# Design review: a minibinder against a GIY-YIG domain-containing protein

The target is a GIY-YIG domain-containing protein from the Bacteroidota/Chlorobiota group.

Target sequence: MKKFYVYILTNINKTVLYTGFTDDIVRRIQEHKDKKYEGFTNFYNVNRLVYFETHITVEYAMKRENQLKKWNRSWKNNLINKLNPDWKDLSENFNKKLTDLEFLELLFKNLNNPNRDSRLHGNEPEI

Starting binder: SEEEKEENKKRIERLIELLEKLAEKYGKDDKIAIVGRMFEVLLNMYDKGDGDKDLEKRIKKIEKKLYQ

Modelled complex:
């Protein structure tokens, strides 16, 4: 099934946010880190992935990207903080260490207590 | 193996049923971010399978509920 990603990047100091859209999140983030793009993200070193969401309908993804681009900083901060309060670079976890079943069990276990387990922040494994 | 494929299909169907219920219940709740991550896991499991059009249809309905 074809996937579409809406994502938010930041710089090291967390002073700038960039909202984007792609059908290949791994390649797109690597391209930002390699400075393959001219313009805003390259000039300001905006290449840390702090949020992403997955869509299968391109129209929903495009609508969502436009919505997030219009949000003020406070609303974007709240969205990021729900699953990534430490603002870790989520691209560092693209190599999953957990099976899909193990990850699902972790998510389901924390559905009623989302603030107890830091492992929900970007697939970061813990013992 | 054919047993592993059948087990994976059963897991996908059970996860779809769970997400259909949770998306109906929590579609506008602050917990939607976690349910959305379960949706991502569902997509990964579906892509490892043989591609079932009936399952795909149900998955698209879940997406609409989560992000509309």
């Amino acid at each position: 099934m074809k996937k579409f990603y809406v994502y938010i990047l930041t710089n090291i100091n967390k002073t700038v946010l960039y909202t984007g859209f792609t059908d290949d999140i791994v390649r797109r983030i690597q391209e930002h880190k390699d400075k393959k793009y001219e313009g805003f993200t390259n000039f300001y070193n905006v290449n840390r992935l702090v949020y992403f969401e997955t869509h299968i309908t391109v129209e929903y993804a495009m609508k969502r990207e436009n919505q997030l681009k219009k949000w003020n900083r406070s609303w974007k901060n709240n969205l990021i903080n729900k699953l990534n309060p430490d603002w870790k670079d989520l691209s560092e976890n693209f190599n999953k260490k957990l099976t899909d079943l193990e990850f699902l069990e972790l998510l389901f276990k924390n559905l009623n207590n989302p603030n107890r387990d830091s492992r929900l922040h970007g697939n970061e494994p813990e013992i | 193996s054919e047993e592993e494929k059948e087990e994976n299909k059963k897991r996908i169907e059970r996860l779809i049923e769970l997400l259909e219920k949770l998306a109906e219940k929590y579609g506008k709740d602050d917990k939607i971010a976690i349910v959305g991550r379960m949706f991502e896991v569902l997509l990964n499991m579906y892509d490892k399978g043989d591609g079932d059009k009936d399952l795909e249809k149900r998955i698209k309905k879940i997406e609409k509920k989560l992000y509309q």

Every structure and effect on binding described here is computed rather than measured.

## 1. V35M/E63K/Y67Q

In the starting binder, the first reference, Val35 grazes target Leu111, Glu63 hydrogen-bonds to target Ile56 and Thr57, and Tyr67 rests on target His55. The variant ranks worse and is dropped. It cannot be placed reliably, plausibly because lysine cannot accept hydrogen bonds from the target backbone as glutamate can.

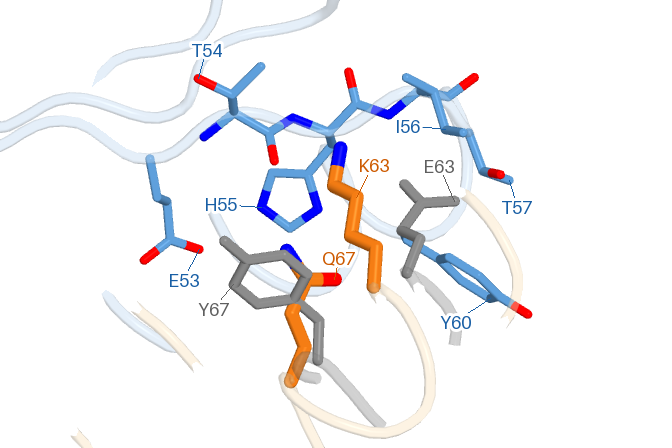
E63K/Y67Q overlaid on the reference pose near target His55, Ile56 and Thr57, with old side chains gray, new ones orange and target residues blue. These views use one predicted model apiece and draw its polar contacts as dashes; the text counts only contacts that most of the models share.

## 2. E40T/N44I

Binder Glu40 brushes target Phe52 and Thr54, while Asn44 hydrogen-bonds to target Lys3. The pair is predicted to be damaging. No dependable pose emerges; isoleucine's inability to form that hydrogen bond may contribute.

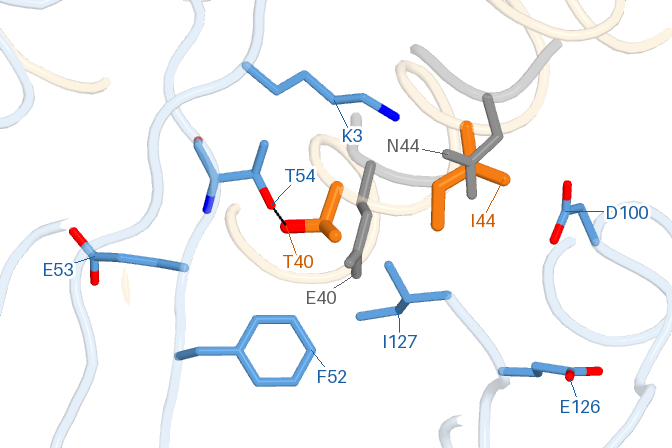
E40T/N44I beside target Lys3, Phe52 and Thr54.

## 3. N8Y/E40Q/L55F

Binder Asn8 and Leu55 have no persistent target contacts, and Glu40 only skims target Phe52 and Thr54. This variant ranks far better and becomes the reference.

Gln40 packs against target Thr54, as does binder Leu43, which leaves target Lys3. Binder Arg37 gains a salt bridge to target Glu124, and Asn44 a hydrogen bond to the backbone of target Glu126. Tyr8 and Phe55 make no steady contact but might influence the binder's fold. No single mutation can be credited.

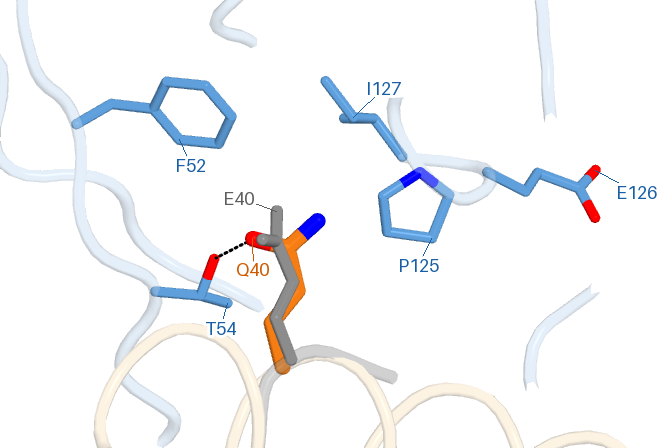
E40Q with target Phe52, Thr54 and Glu126.

## 4. R37A/Q40A/E63K

Besides its salt bridge, binder Arg37 lies against target Leu83, Phe103 and Leu107. Gln40 meets target Thr54, and Glu63 bonds to target Ile56 and Thr57. The combination is predicted to be severely damaging, leaving the pose uncertain. The alanines probably sacrifice packing, while E63K again removes a hydrogen-bond acceptor.

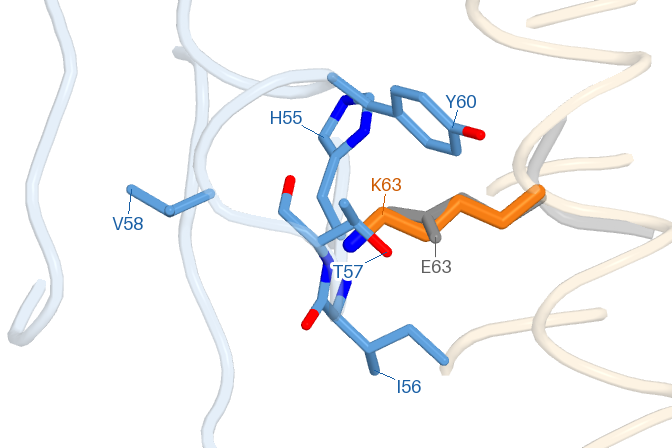
E63K overlaid on the reference pose near target Ile56, Thr57 and Tyr60.

## 5. I34Q/L43I/Y67N

Binder Ile34 sits in a patch including target Leu83, Leu107 and Leu111. Leu43 touches target Thr54 and Ile56, and Tyr67 covers target Glu53, His55 and Arg64. The variant ranks far worse and has no reliable placement. Putting polar glutamine among leucines is one likely cost.

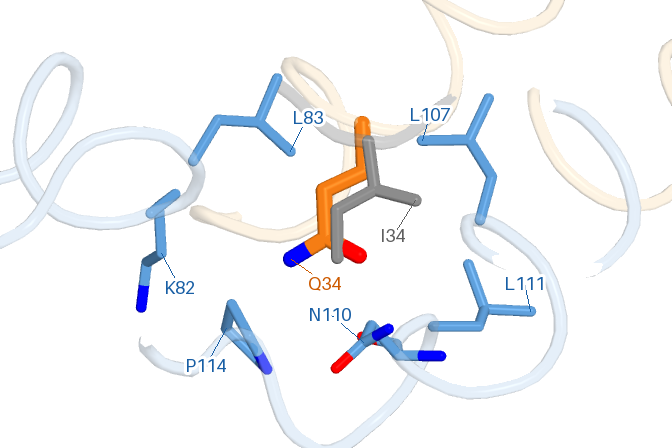
I34Q among target Leu83, Leu107 and Leu111.

## 6. I32V/Q40E

Binder Ile32 grazes target Arg64, and Gln40, here reverted to glutamate, contacts target Thr54. The pair is predicted to be strongly advantageous and is carried forward as the reference.

Glu40 packs against target Thr54 and Pro125, while Val32 only brushes target Arg64 and Leu79. Binder Asp30 and Lys31 now pack against target Lys82, with Asp30 forming a salt bridge. Binder Ala33 loses target Leu83, and Asn44 its bond to target Glu126. Since swaps in both directions at position 40 accompany gains, Val32 may be helping indirectly, though nothing isolates it.

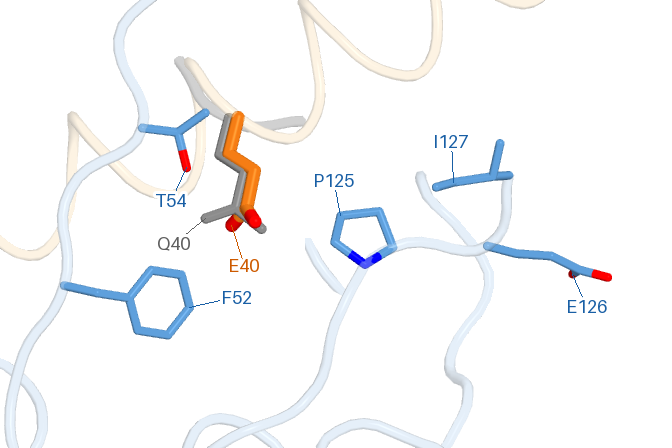
Q40E with target Phe52, Thr54 and Pro125.

## 7. I34P/N44G/K64R

Binder Ile34 occupies the target's leucine patch, Asn44 touches target Pro125, and Lys64 leans on target Tyr60. The result ranks far worse, with no trustworthy pose. Proline and glycine both tend to destabilize helices and may disrupt the binder's central one.

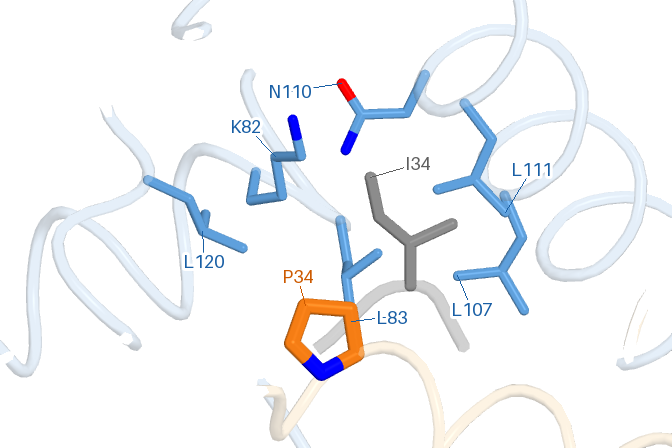
I34P near target Leu83, Leu107 and Leu111.

## 8. A33L/E40N

Binder Ala33 contacts target Lys82, and Glu40 target Thr54 and Pro125. These mutations are predicted to be highly damaging.

Leu33 meets target Leu79 instead, and Asn40 packs against target Phe52 and Thr54, hydrogen-bonding to the latter. However, binder Lys31 and Ile34 lose target Lys82, and Val35 loses target Leu111. The larger leucine may displace this end of the helix, outweighing the new bond.

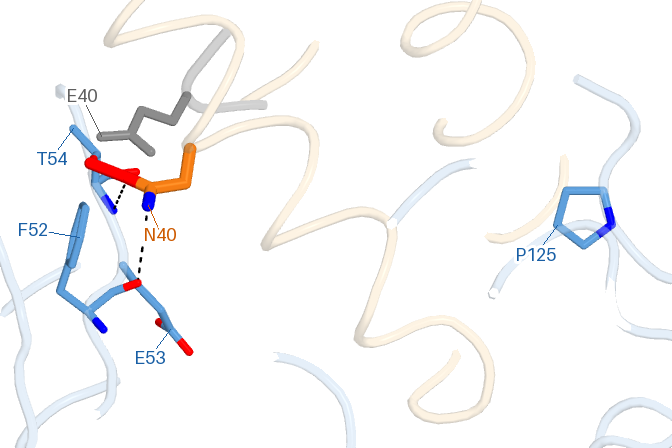
E40N beside target Phe52, Thr54 and Pro125.

## 9. I34V/L43A/Y67W

Binder Ile34 contacts the target's leucine patch, Leu43 spans target Met1, Lys3, Thr54 and Ile56, and Tyr67 lies over target His55. The variant ranks far worse. Its placement is unresolved, but smaller side chains at 34 and 43 could leave gaps, and tryptophan may fit poorly.

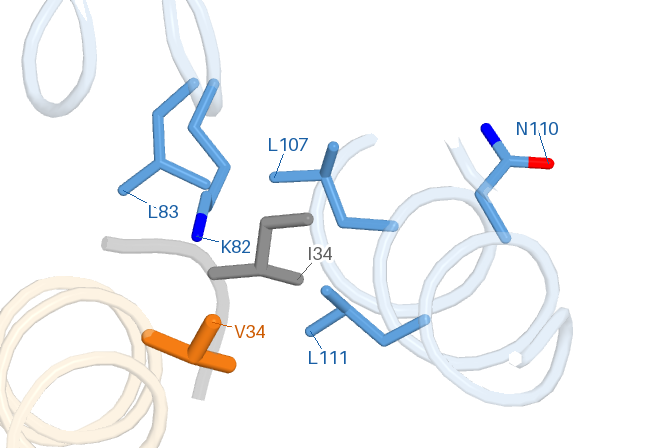
I34V facing target Leu83, Leu107 and Leu111.

## 10. V32L/V35F/Q68V

Binder Val32 skims target Arg64 and Leu79, Val35 touches target Leu111, and Gln68 hydrogen-bonds to the backbone of target Tyr60. Together the mutations are predicted to be very damaging, and no clear pose results. Crowding at 32 or 35 and loss of the glutamine's bond are possible causes.

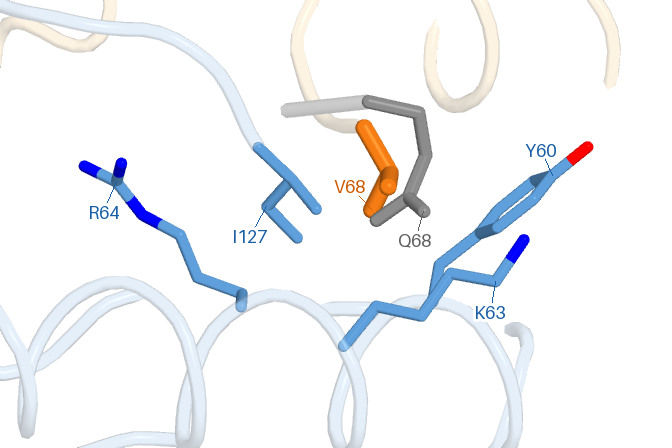
Q68V near target Tyr60, Lys63 and Arg64.

## 11. N44K/D47I/E56D

Binder Asn44 meets target Pro125, and Glu56 grazes target Met1. Asp47 bonds to that methionine's backbone and forms a salt bridge with target Lys3. This variant ranks far worse and cannot be positioned with confidence. Removing an acid while adding a lysine probably suits the region around target Lys3 poorly.

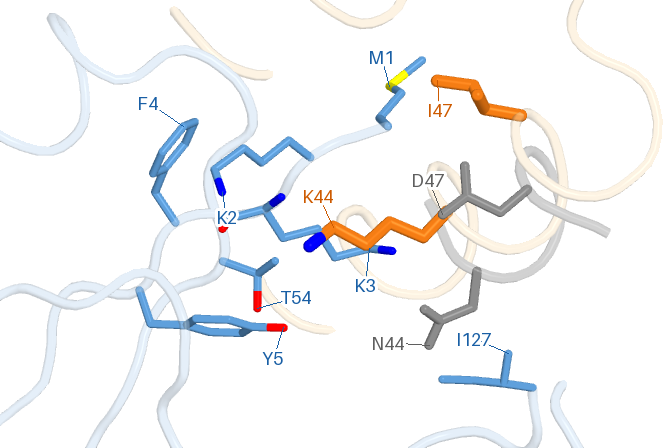
N44K/D47I overlaid on the reference pose near target Met1 and Lys3.

## 12. D30L/N44Q/K60A

Binder Asp30 pairs with target Lys82, Asn44 contacts target Pro125, and Lys60 brushes target Ile56. The set is predicted to be strongly damaging. With no reliable pose, the cause is uncertain, although leucine cannot preserve the salt bridge.

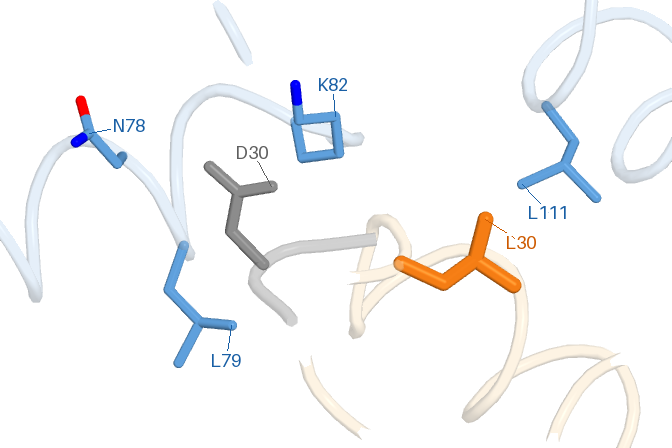
D30L overlaid on the reference pose near target Leu79 and Lys82.

## 13. R37M/L43I

Binder Arg37 lies against target Phe52, Leu83, Phe103 and Leu107 and hydrogen-bonds to the backbone of target Asn123. Leu43 touches target Met1, Lys3, Thr54 and Ile56. The variant ranks far worse.

Met37 keeps only target Leu83 and Leu107, and Ile43 loses target Thr54. Binder Leu22 and Lys31 also lose target Leu111. Gains elsewhere, including a salt bridge from binder Glu40 to target Lys3, apparently do not compensate. Arginine's reach and polar tip likely matter, though L43I may share the cost.

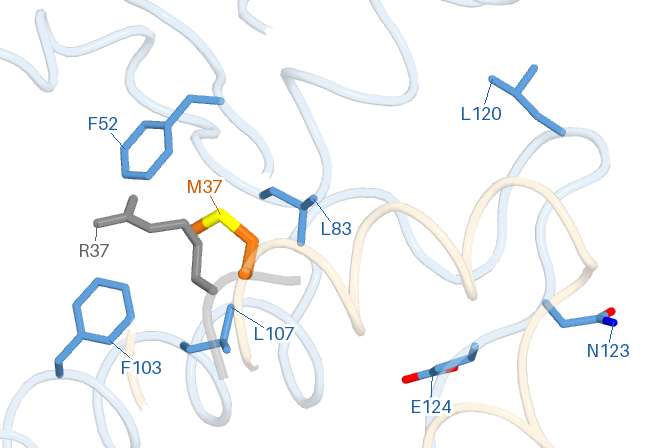
R37M among target Phe52, Leu83, Phe103, Leu107 and Asn123.

## 14. E40N/I59K

Binder Glu40 rests on target Thr54 and Pro125, and Ile59 on target Met1. The pair is predicted to be severely damaging and yields no settled pose. Lysine may disturb a hydrophobic contact, but E40N also appears in variant 8 and could contribute to both losses.

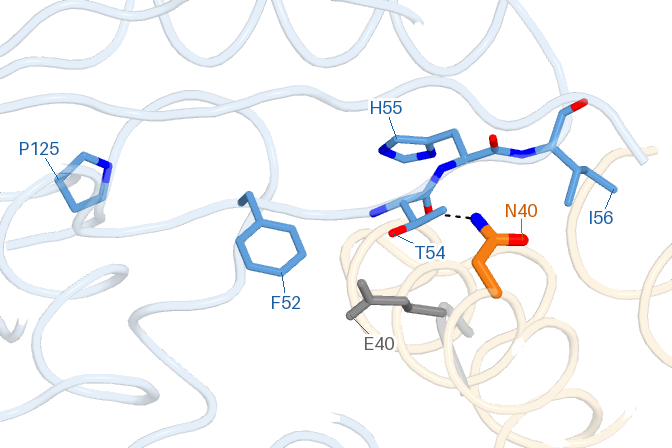
E40N near target Thr54, Ile56 and Pro125.

## 15. D47H/E63F/Y67V

Binder Asp47 engages target Met1 and Lys3, Glu63 bonds to target Ile56 and Thr57, and Tyr67 covers target His55. The combination ranks far worse, without a dependable placement. Losing both carboxylates probably removes important polar anchors.

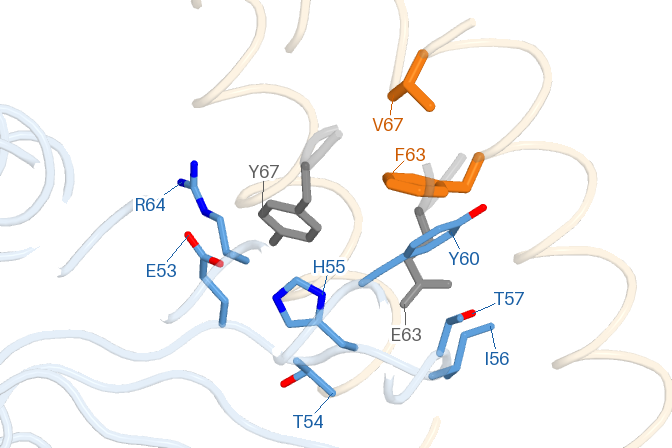
E63F/Y67V overlaid on the reference pose near target His55, Ile56 and Thr57.

## 16. L22F/A33I/K48I

Binder Leu22 touches target Leu111, Ala33 meets target Lys82, and Lys48 forms a salt bridge with target Asp100. The mutations are predicted to be highly damaging.

Phe22 adds target Phe108, and Ile33 adds target Leu79 and Leu83, but Ile48 has no steady partner. Binder Lys31 and Ile34 lose target Lys82, and Arg37 loses target Phe103. The resemblance to variant 8 suggests that bulk at 33 shifts the helix, and the missing salt bridge may add to the cost.

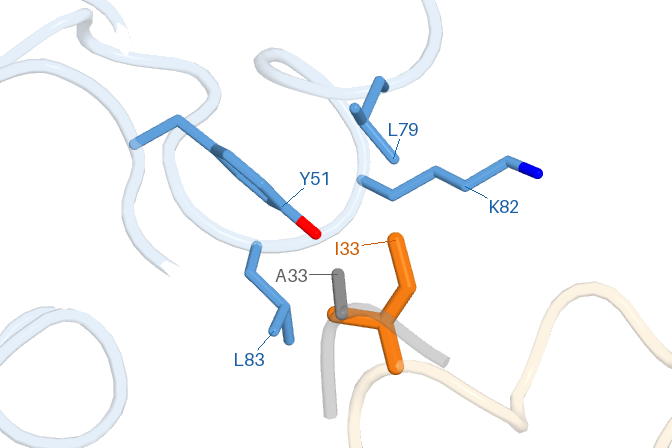
A33I beside target Leu79, Lys82 and Leu83.

## Final design

Variant 6 is the overall best and ranks far better than the start. Its net mutations, N8Y/I32V/L55F, make little or no target contact, so their own contacts do not explain the gain.

Final binder: SEEEKEEYKKRIERLIELLEKLAEKYGKDDKVAIVGRMFEVLLNMYDKGDGDKDFEKRIKKIEKKLYQ

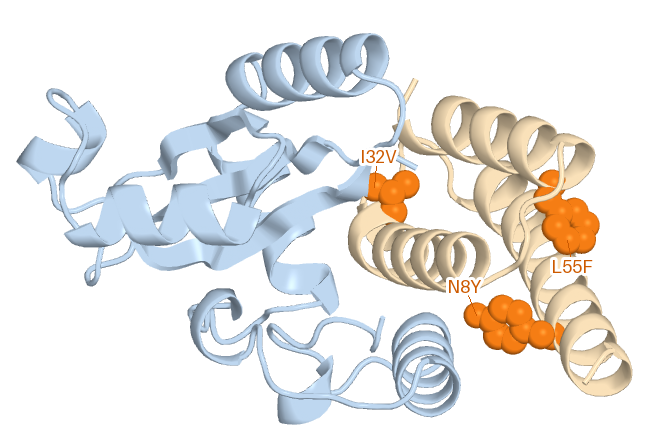
The final complex, with the target pale blue, the binder pale orange and the N8Y/I32V/L55F side chains as orange spheres.

## What the target wants

Because mutations come in groups, preferences at individual positions are inferences. The predictions favor a central binder helix with a hydrophobic face: Ile34, Val35, Met38 and Val41 cover the surface formed by target Leu83, Phe103, Leu104, Leu107, Phe108 and Leu111. Binder Arg37 adds a long side chain with a polar tip, and Leu43 reaches target Thr54 and Ile56.

Around this core, they favor acids at binder positions 30 and 47 for target Lys82 and Lys3, and a base at 48 for target Asp100. Binder Glu63 suits the target backbone at Ile56 and Thr57, with Tyr67 over target His55. Position 40 accommodates glutamate or glutamine, and Tyr8, Val32 and Phe55 are worth keeping together.

The predictions disfavor variants that enlarge binder Ala33, replace Ile34 or Leu43, put helix breakers in the central helix, or remove the charged anchors, even when new contacts appear elsewhere.